A phenylalanine flanked by a glycine and a glutamate, on a loop of the target, was the landmark of this site. Nearby lay a second loop carrying an isoleucine and a proline, and a polar stretch of helix. The target was a 4-methyl-5(B-hydroxyethyl)-thiazole monophosphate biosynthesis protein from Bacillota, possibly one domain of it. All structures and outcomes here are model predictions, and experiments might show otherwise.

Target sequence: MKKTLILLANGYEEIEALTVVDFLRRADISIDLVSITGKLETVSAHGVHILADKLIEDIQGEEYDAIITPGGIPGATNLAENEKVTSLLQSFYKDNKLVASICASPLALEAAGIAEKVKGTCYPGFEGQIHFKEFSEEAVVKDGNVITSRGPATTSYFALAIIEALAGKETAEKVKNGTLMTFVEEALKA

Starting minibinder, 64 residues: SELERFLLSNMTPPQRDMYYQLASAAEEAEDDGDPDAPRYRRHATKFLNTAGGESIRRKLAAQQ

In silico complex, binder last:
């Protein structure tokens, strides 16, 4: 069974974090909420209080197949400036494990020295600070073992790309249909 | 400031929204006396100058 972790700094974007958690659990993919704050209590960018499952100090990175960073302000900048976070990202990337970052959190990929090696995207405006090998404005970008996306509204597609990478396209399509994304796409078609 | 307003006027709506999120986090930390307040202010300033500056450079390059 694939095991994943998502890193929570205070000020994380709750849509981006919780959509990933919800979608991966629908796909039967294990996901641990890992706090970088020194305590299990976390507060989102918009004041949502959630207890994480573990502290970053207590995890063993080798037990995980994927690492995920949500955006949010100041969540994304707190992630990017935490040495344990950037070291963990480097370890996953080096071991060819999945690294997925959305919105402003690709700032952590920059700090880890990963961004310069991959094609990627970020929230509009950070492309002058995040020196991707190739910058893209696609909603979700996958280059090798790195997946990036742009913001709260792209998160469901970001989560499906993670599911596809870990569990295959059929599992991702099942979650897409079960969350009514196909219905929304058809309903909004001009 | 005039420079701040000029840089903001060259941003897209999503870019301006991100600047306001960064500035709001800085202001809240400043109001609370949070020792991280200068760091949050630097994040807002860096975004304003890079995102705003990139938009201006794009406009100038397109005129060539």
């Amino acid at each position: 069974m694939k095991k994943t972790l998502i890193l929570l700094a205070n000020g994380y974007e709750e849509i981006e974090a919780l959509t990933v958690v919800d979608f991966l659990r629908r796909a039967d993919i294990s996901i641990d909420l890992v706090s970088i704050t020194g305590k299990l209590e976390t507060v989102s960018a918009h004041g949502v209080h959630i207890l994480a499952d573990k502290l970053i100090e207590d995890i063993q990175g080798e037990e995980y197949d994927a690492i995920i960073t949500p955006g949010g302000i100041p969540g994304a900048t707190n992630l990017a400036e935490n040495e344990k976070v950037t070291s963990l990202l480097q370890s996953f990337y080096k071991d060819n494990k999945l690294v997925a970052s959305i919105c402003a959190s690709p700032l952590a990929l920059e700090a880890a020295g990963i961004a310069e090696k991959v094609k990627g995207t970020c929230y509009p405006g950070f492309e002058g600070q995040i020196h991707f090998k190739e910058f893209s404005e696609e909603a979700v970008v996958k280059d090798g073992n790195v997946i990036t996306s742009r913001g709260p509204a792209t998160t469901s597609y970001f989560a499906l790309a993670i599911i596809e990478a870990l569990a295959g396209k059929e599992t991702a399509e099942k979650v897409k249909n079960g969350t009514l994304m196909t219905f929304v796409e058809e309903a909004l078609k001009a | 400031s005039e420079l701040e307003r000029f840089l903001l006027s060259n941003m897209t709506p999503p870019q301006r929204d991100m600047y306001y999120q960064l500035a709001s986090a800085a202001e809240e930390a400043e109001d609370d006396g949070d020792p991280d307040a200068p760091r949050y202010r630097r994040h807002a300033t860096k975004f304003l100058n890079t995102a705003g500056g990139e938009s201006i450079r794009r406009k100038l390059a397109a005129q060539q």

On the binder's second helix, Pro14, Gln15, Met18, Gln21 and Leu22 covered target Ile73 and the loop from Tyr123 to Phe126. On its third, Arg39, Tyr40 and His43 met target Pro74, Thr77, Asn78 and Glu81, while Lys46, Phe47, Thr50, Ala51 and Arg58 ran along the target loop from Gly125 to Gln129. Each step mutated the best design so far, called the parent.

Step 1 was L22W+R39K, and in the prediction it underperformed the parent. Binder Leu22 had touched only target Ile73, whereas tryptophan also reached Pro74 and Thr77. Lysine at binder position 39 kept the salt bridge to target Glu81, but lost arginine's packing against it and the hydrogen bond to Asn78. Either those losses or the bulky indole could have been responsible, and neither mutation was kept.

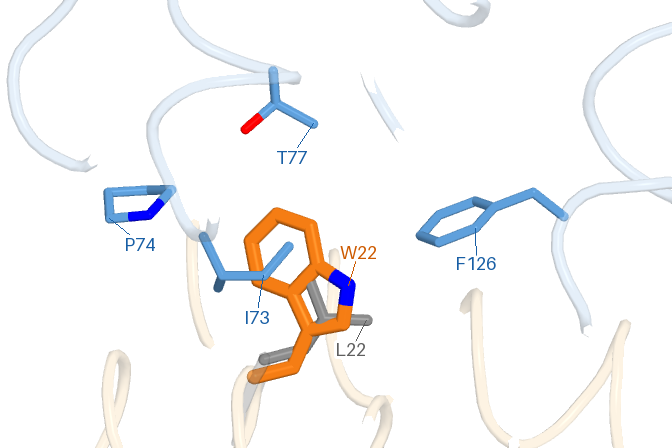
L22W beside target Ile73, Pro74, Thr77 and Phe126, with the old side chain gray, the new one orange and target residues blue. Each close-up shows one of several predicted models, with close polar atoms joined by dashes; the text goes by what most predictions agree on, which may be fewer bonds.

In step 2, the sequence containing R39Q+Y40A was predicted to bind about as tightly as the parent. Binder Gln39 rested against target Glu81 without the salt bridge or the bond to Asn78. Binder Ala40 gave up the tyrosine's contact with target Pro74, which binder Ala25 now touched. This edge of the interface seemed able to adjust, and the parent stayed.

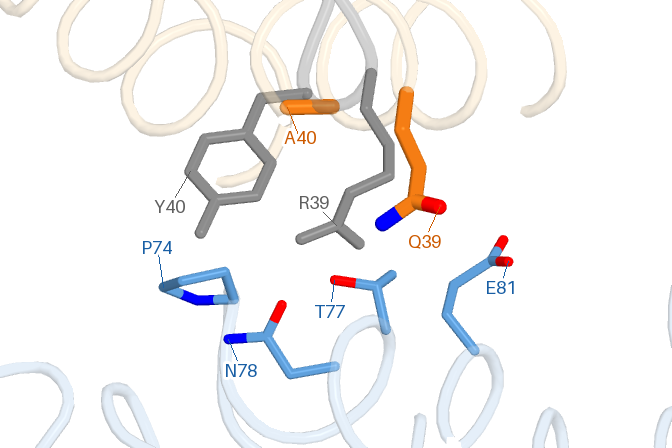
R39Q+Y40A with target Pro74, Thr77, Asn78 and Glu81.

After L22F+R39Y in step 3, the binder was expected to bind far more loosely. Aromatic rings replaced both the leucine on target Ile73 and the arginine that engaged Asn78 and Glu81. The variant could not be placed reliably on the target, so there were no new contacts to explain the drop or separate the mutations. It was discarded.

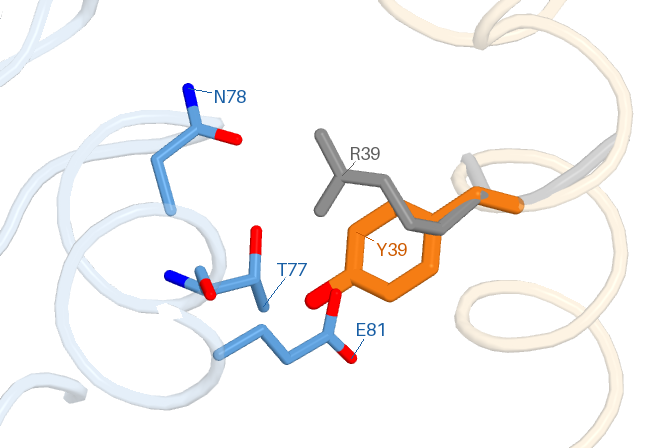
R39Y, laid onto the parent's pose, near target Thr77, Asn78 and Glu81.

With R39S+F47Q included in step 4, the binder was predicted to fall far below the parent. Again no dependable binding arrangement emerged. Serine was probably too short to reach target Glu81, and glutamine replaced a ring that had lain on target Gly125 and Phe126. Glycine leaves the backbone exposed for a flat ring to cover, so losing binder Phe47 was a plausible cost, though not an isolated one.

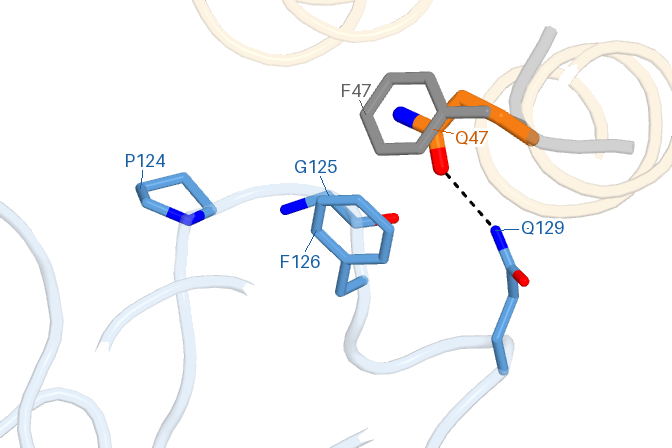
F47Q with target Pro124, Gly125, Phe126 and Gln129.

The binder with L22H+T50P, step 5, underperformed the parent by a wide computed margin. Binder His22 touched target Phe126 as well as Ile73, bringing a polar ring onto nonpolar surface. Binder Pro50 lost the threonine's hydrogen bond and packing with target Gln129. Further along, binder Ala51 left target Gly125, and binder Arg58 lost its salt bridge to target Glu127. Proline cannot donate a backbone hydrogen bond, so it may have distorted the third helix.

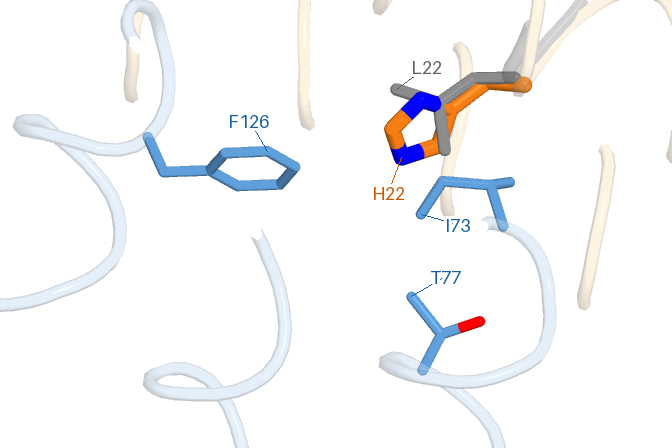
L22H with target Ile73, Thr77 and Phe126.

Step 6 looked at K46R+K59Q, and the predicted call was little change in binding. Binder Arg46 leaned on target Gln129 as lysine had, while binder position 59 made no lasting contact in either form. The salt bridge from binder Arg58 to target Glu127 disappeared, suggesting that it contributed little. The parent was retained.

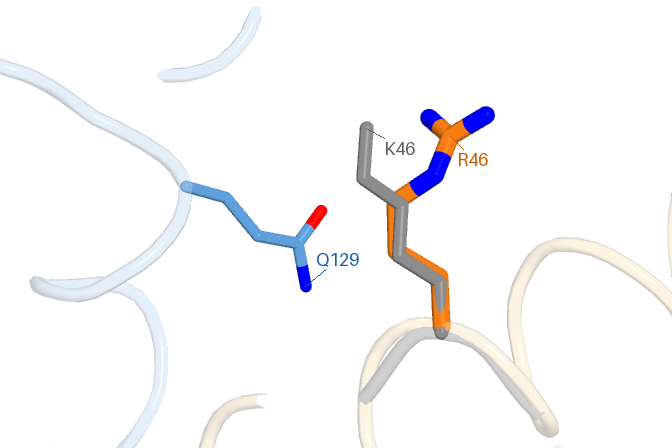
K46R beside target Gln129.

Step 7 was H43Q+R58Y, which roughly matched the parent in the prediction. Binder His43 had touched target Thr77 and hydrogen-bonded to Glu81, and glutamine bonded to Gln129 instead. Binder Tyr58 lost the link to target Glu127. Meanwhile binder Ala25 met target Pro74, and binder Tyr40 met target Thr77 and Asn78. Gains and losses may have cancelled, and the pair was not adopted.

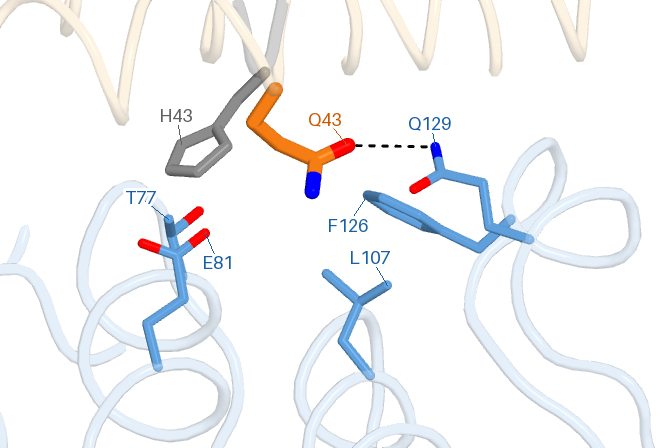
H43Q among target Thr77, Glu81, Leu107, Phe126 and Gln129.

In step 8, the sequence containing R39Y+F47I was predicted to bind much more loosely. It removed the charge facing target Glu81 and the ring over Gly125 and Phe126, and its modelled placement was too uncertain to interpret. Both variants with binder Tyr39 had now fared badly, although each carried a second interface mutation.

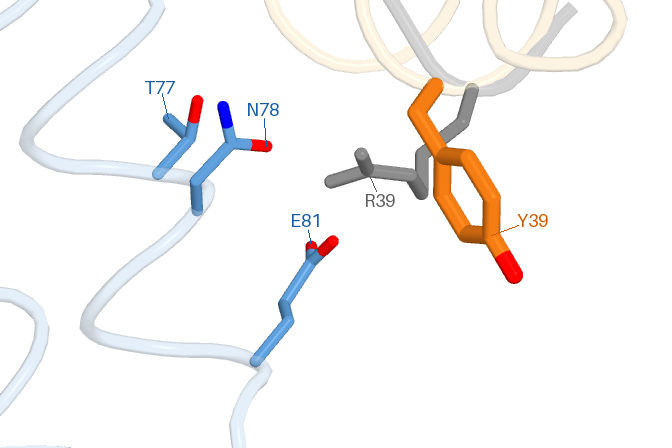
R39Y, superimposed on the parent's pose, with target Thr77, Asn78 and Glu81.

After L22M+F47I in step 9, expected binding was far weaker. Binder Met22 touched target Ile73 just as leucine had, but binder Ile47 held only target Phe126 and left Gly125. Binder Pro14 also lost its backbone hydrogen bond to target Tyr123, binder Gln15 left target Pro124, and binder Arg58 parted from target Glu127. A branched side chain may have seated this loop less well than a flat ring, though methionine could have contributed. The starting design remained the parent.

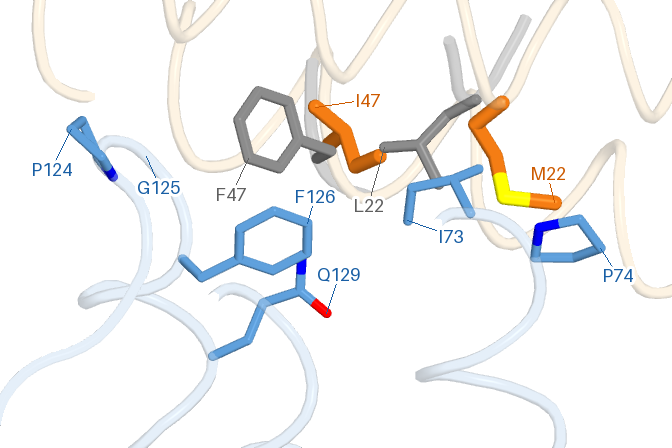
L22M+F47I with target Ile73, Pro74, Pro124, Gly125, Phe126 and Gln129.

With L22F+T50V included in step 10, the binder was predicted to outbind the parent. Binder Phe22 kept target Ile73 and added Thr77 and Phe126, spanning the two loops. Valine, threonine's nonpolar lookalike, gave up the hydrogen bond to target Gln129 but nestled against both Gly128 and Gln129. Broader nonpolar packing was the likely benefit, with neither mutation tested alone. Since L22F had also appeared in step 3, that drop probably involved R39Y. This variant became the parent.

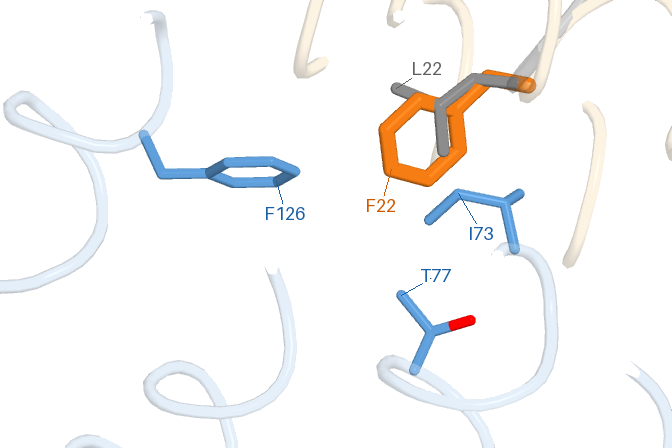
L22F with target Ile73, Thr77 and Phe126.

The binder with P14W+E54H, step 11, fell far short of the new parent in predicted binding. Binder Trp14 still lay against target Tyr123 and Pro124, but the backbone hydrogen bond to Tyr123 was gone. Binder Glu54 had only grazed target Gly128, and histidine made no lasting contact. Position 14 was therefore the likelier cause, perhaps because compact, rigid proline had positioned the backbone for that bond.

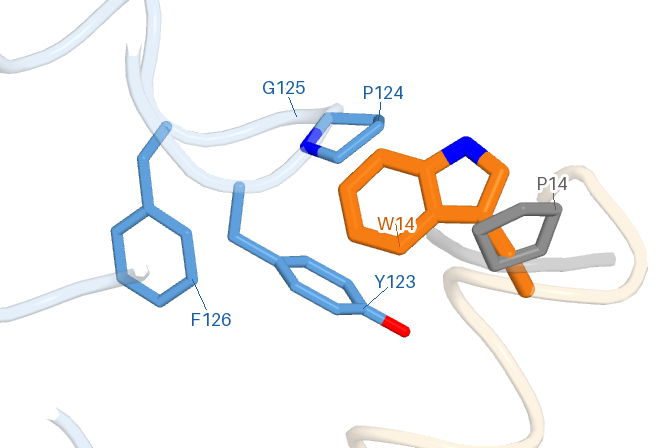
P14W with target Tyr123, Pro124, Gly125 and Phe126.

Step 12 looked at K46Y+E54D, and the predicted call was reduced binding. Binder Tyr46 rested on target Gln129 as lysine had, and binder Asp54 skimmed target Gly128 as glutamate had. The contacts did not explain the result. Both new residues favor helices less than those they replaced, which might have mattered. Neither was carried forward.

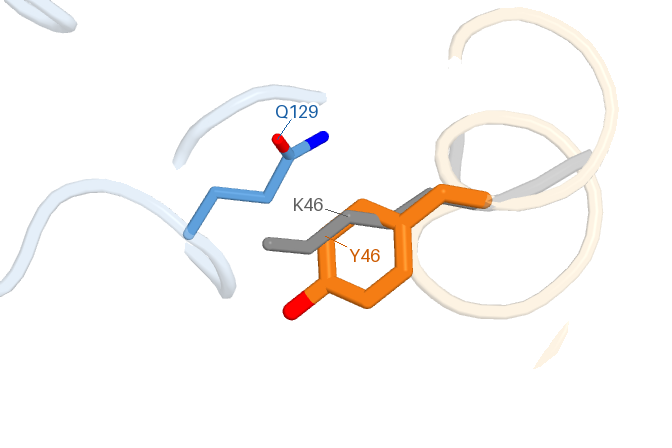
K46Y beside target Gln129.

Step 13 was Q15E+A25V, and in the prediction it outperformed the parent. Binder Ala25 had scarcely reached target Ile73 and Pro74, whereas valine's two extra methyl groups brought it against both. Binder Glu15 kept glutamine's contacts with target Pro124 and Gly125, but set a negative charge near Glu127. Binder Tyr40 lost a hydrogen bond it had made to target Asn78 in the parent. Filling the nonpolar gap plausibly outweighed these costs, though the mutations were not separated. Both entered the parent.

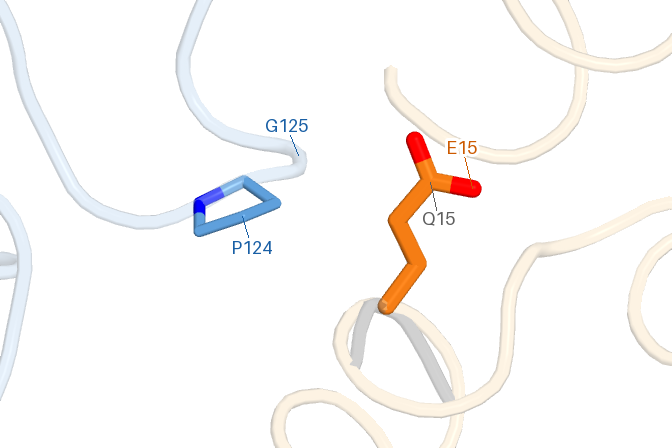
Q15E with target Pro124 and Gly125.

In step 14, the sequence containing E27Q+E54R bound with essentially unchanged predicted tightness. Binder position 27 had no stable target contact before or after. Binder Arg54 reached target Glu127, which glutamate had not, but it only packed there, forming no salt bridge despite the opposite charges. The parent stayed.

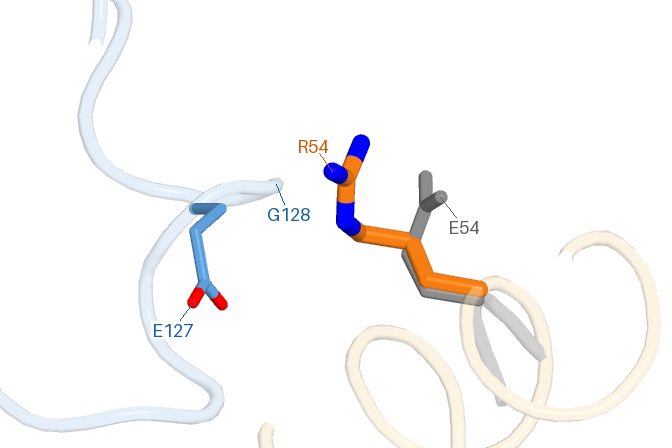
E54R with target Glu127 and Gly128.

After Y20R+E54R in step 15, the binder was expected to bind much as before. Binder position 20, on the second helix, engaged the target as neither tyrosine nor arginine. Binder Arg54 again touched target Glu127, in a contact perhaps too exposed to water to add much.

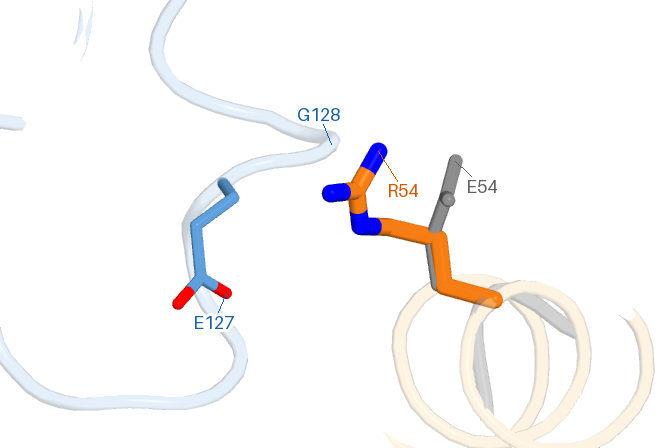
E54R near target Glu127 and Gly128.

With N49L+E54R included in step 16, the binder tracked the parent closely in computed binding. Leucine at binder position 49 found no target surface to cover, just as asparagine had found none, and binder Arg54 repeated its contact with target Glu127. Three pairings with the same outcome suggested that E54R was close to neutral, and none was kept.

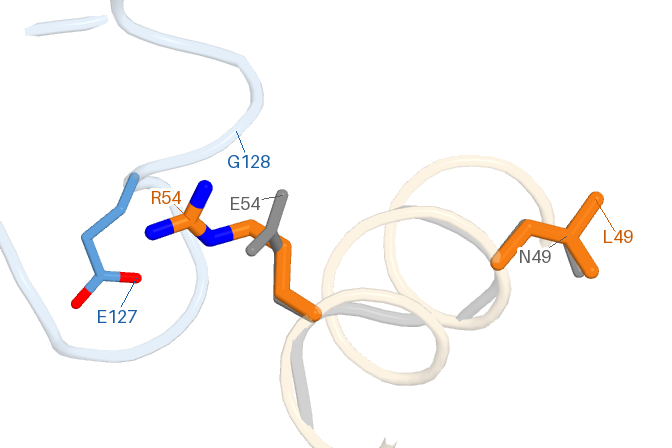
N49L+E54R with target Glu127 and Gly128.

The binder with H43N+F47H, step 17, was predicted to underperform the parent. Binder Asn43 preserved histidine's contact with target Thr77 and its hydrogen bond to Glu81. Binder His47 covered target Gly125 but lost Phe126. Binder Arg39 gained packing against target Glu81, while the backbone bond from binder Pro14 to target Tyr123 vanished, as in step 9. The smaller, more polar ring at position 47 seemed the likelier cause, and the pair was dropped.

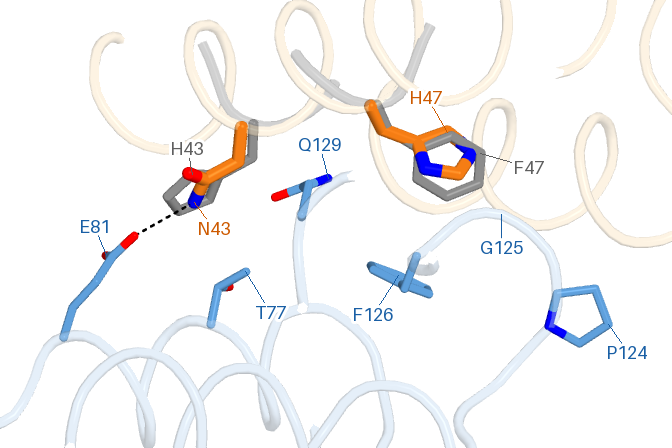
H43N+F47H with target Thr77, Glu81, Pro124, Gly125, Phe126 and Gln129.

The best design overall came from step 13 and carried Q15E+L22F+A25V+T50V. It was predicted to bind better than the start, with a confidently modelled interface.

Final sequence: SELERFLLSNMTPPERDMYYQFASVAEEAEDDGDPDAPRYRRHATKFLNVAGGESIRRKLAAQQ

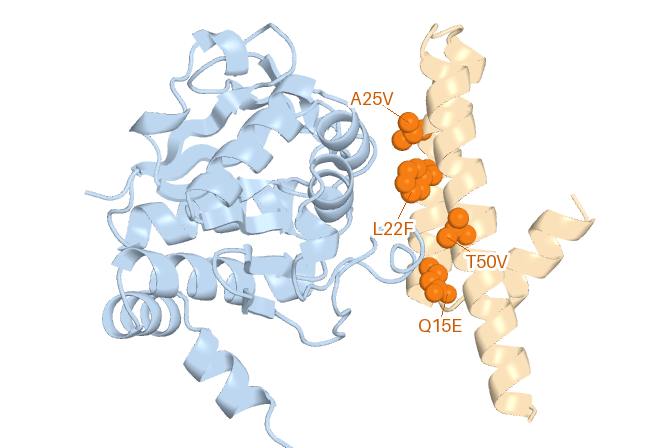
The whole final complex, with the target pale blue, the binder pale orange and the side chains that differ from the start as orange spheres.

The predictions favored a binder that covered both target loops with nonpolar side chains. Binder Met18 and Phe22 each joined target Ile73 to Phe126, binder Val25 filled in against target Ile73 and Pro74, and binder Val50 lay along target Gly128 and Gln129. The gains came in pairs, so individual shares remained uncertain. Phenylalanine was preferred at binder position 47, where it covered both target Gly125 and Phe126, as was proline at binder position 14, with its backbone bond to target Tyr123. Facing the target's polar helix, binder Arg39 and His43 supplied a salt bridge and hydrogen bonds, although glutamine was tolerated at each in the pairs tried.

The predictions argued against replacing binder Phe47 with branched or polar residues, and against variants with tryptophan at binder position 14, tyrosine at 39 or proline at 50. They showed little reward for charged contacts with target Glu127, or for mutations at binder positions 20, 27, 49 and 59, which lay outside the interface.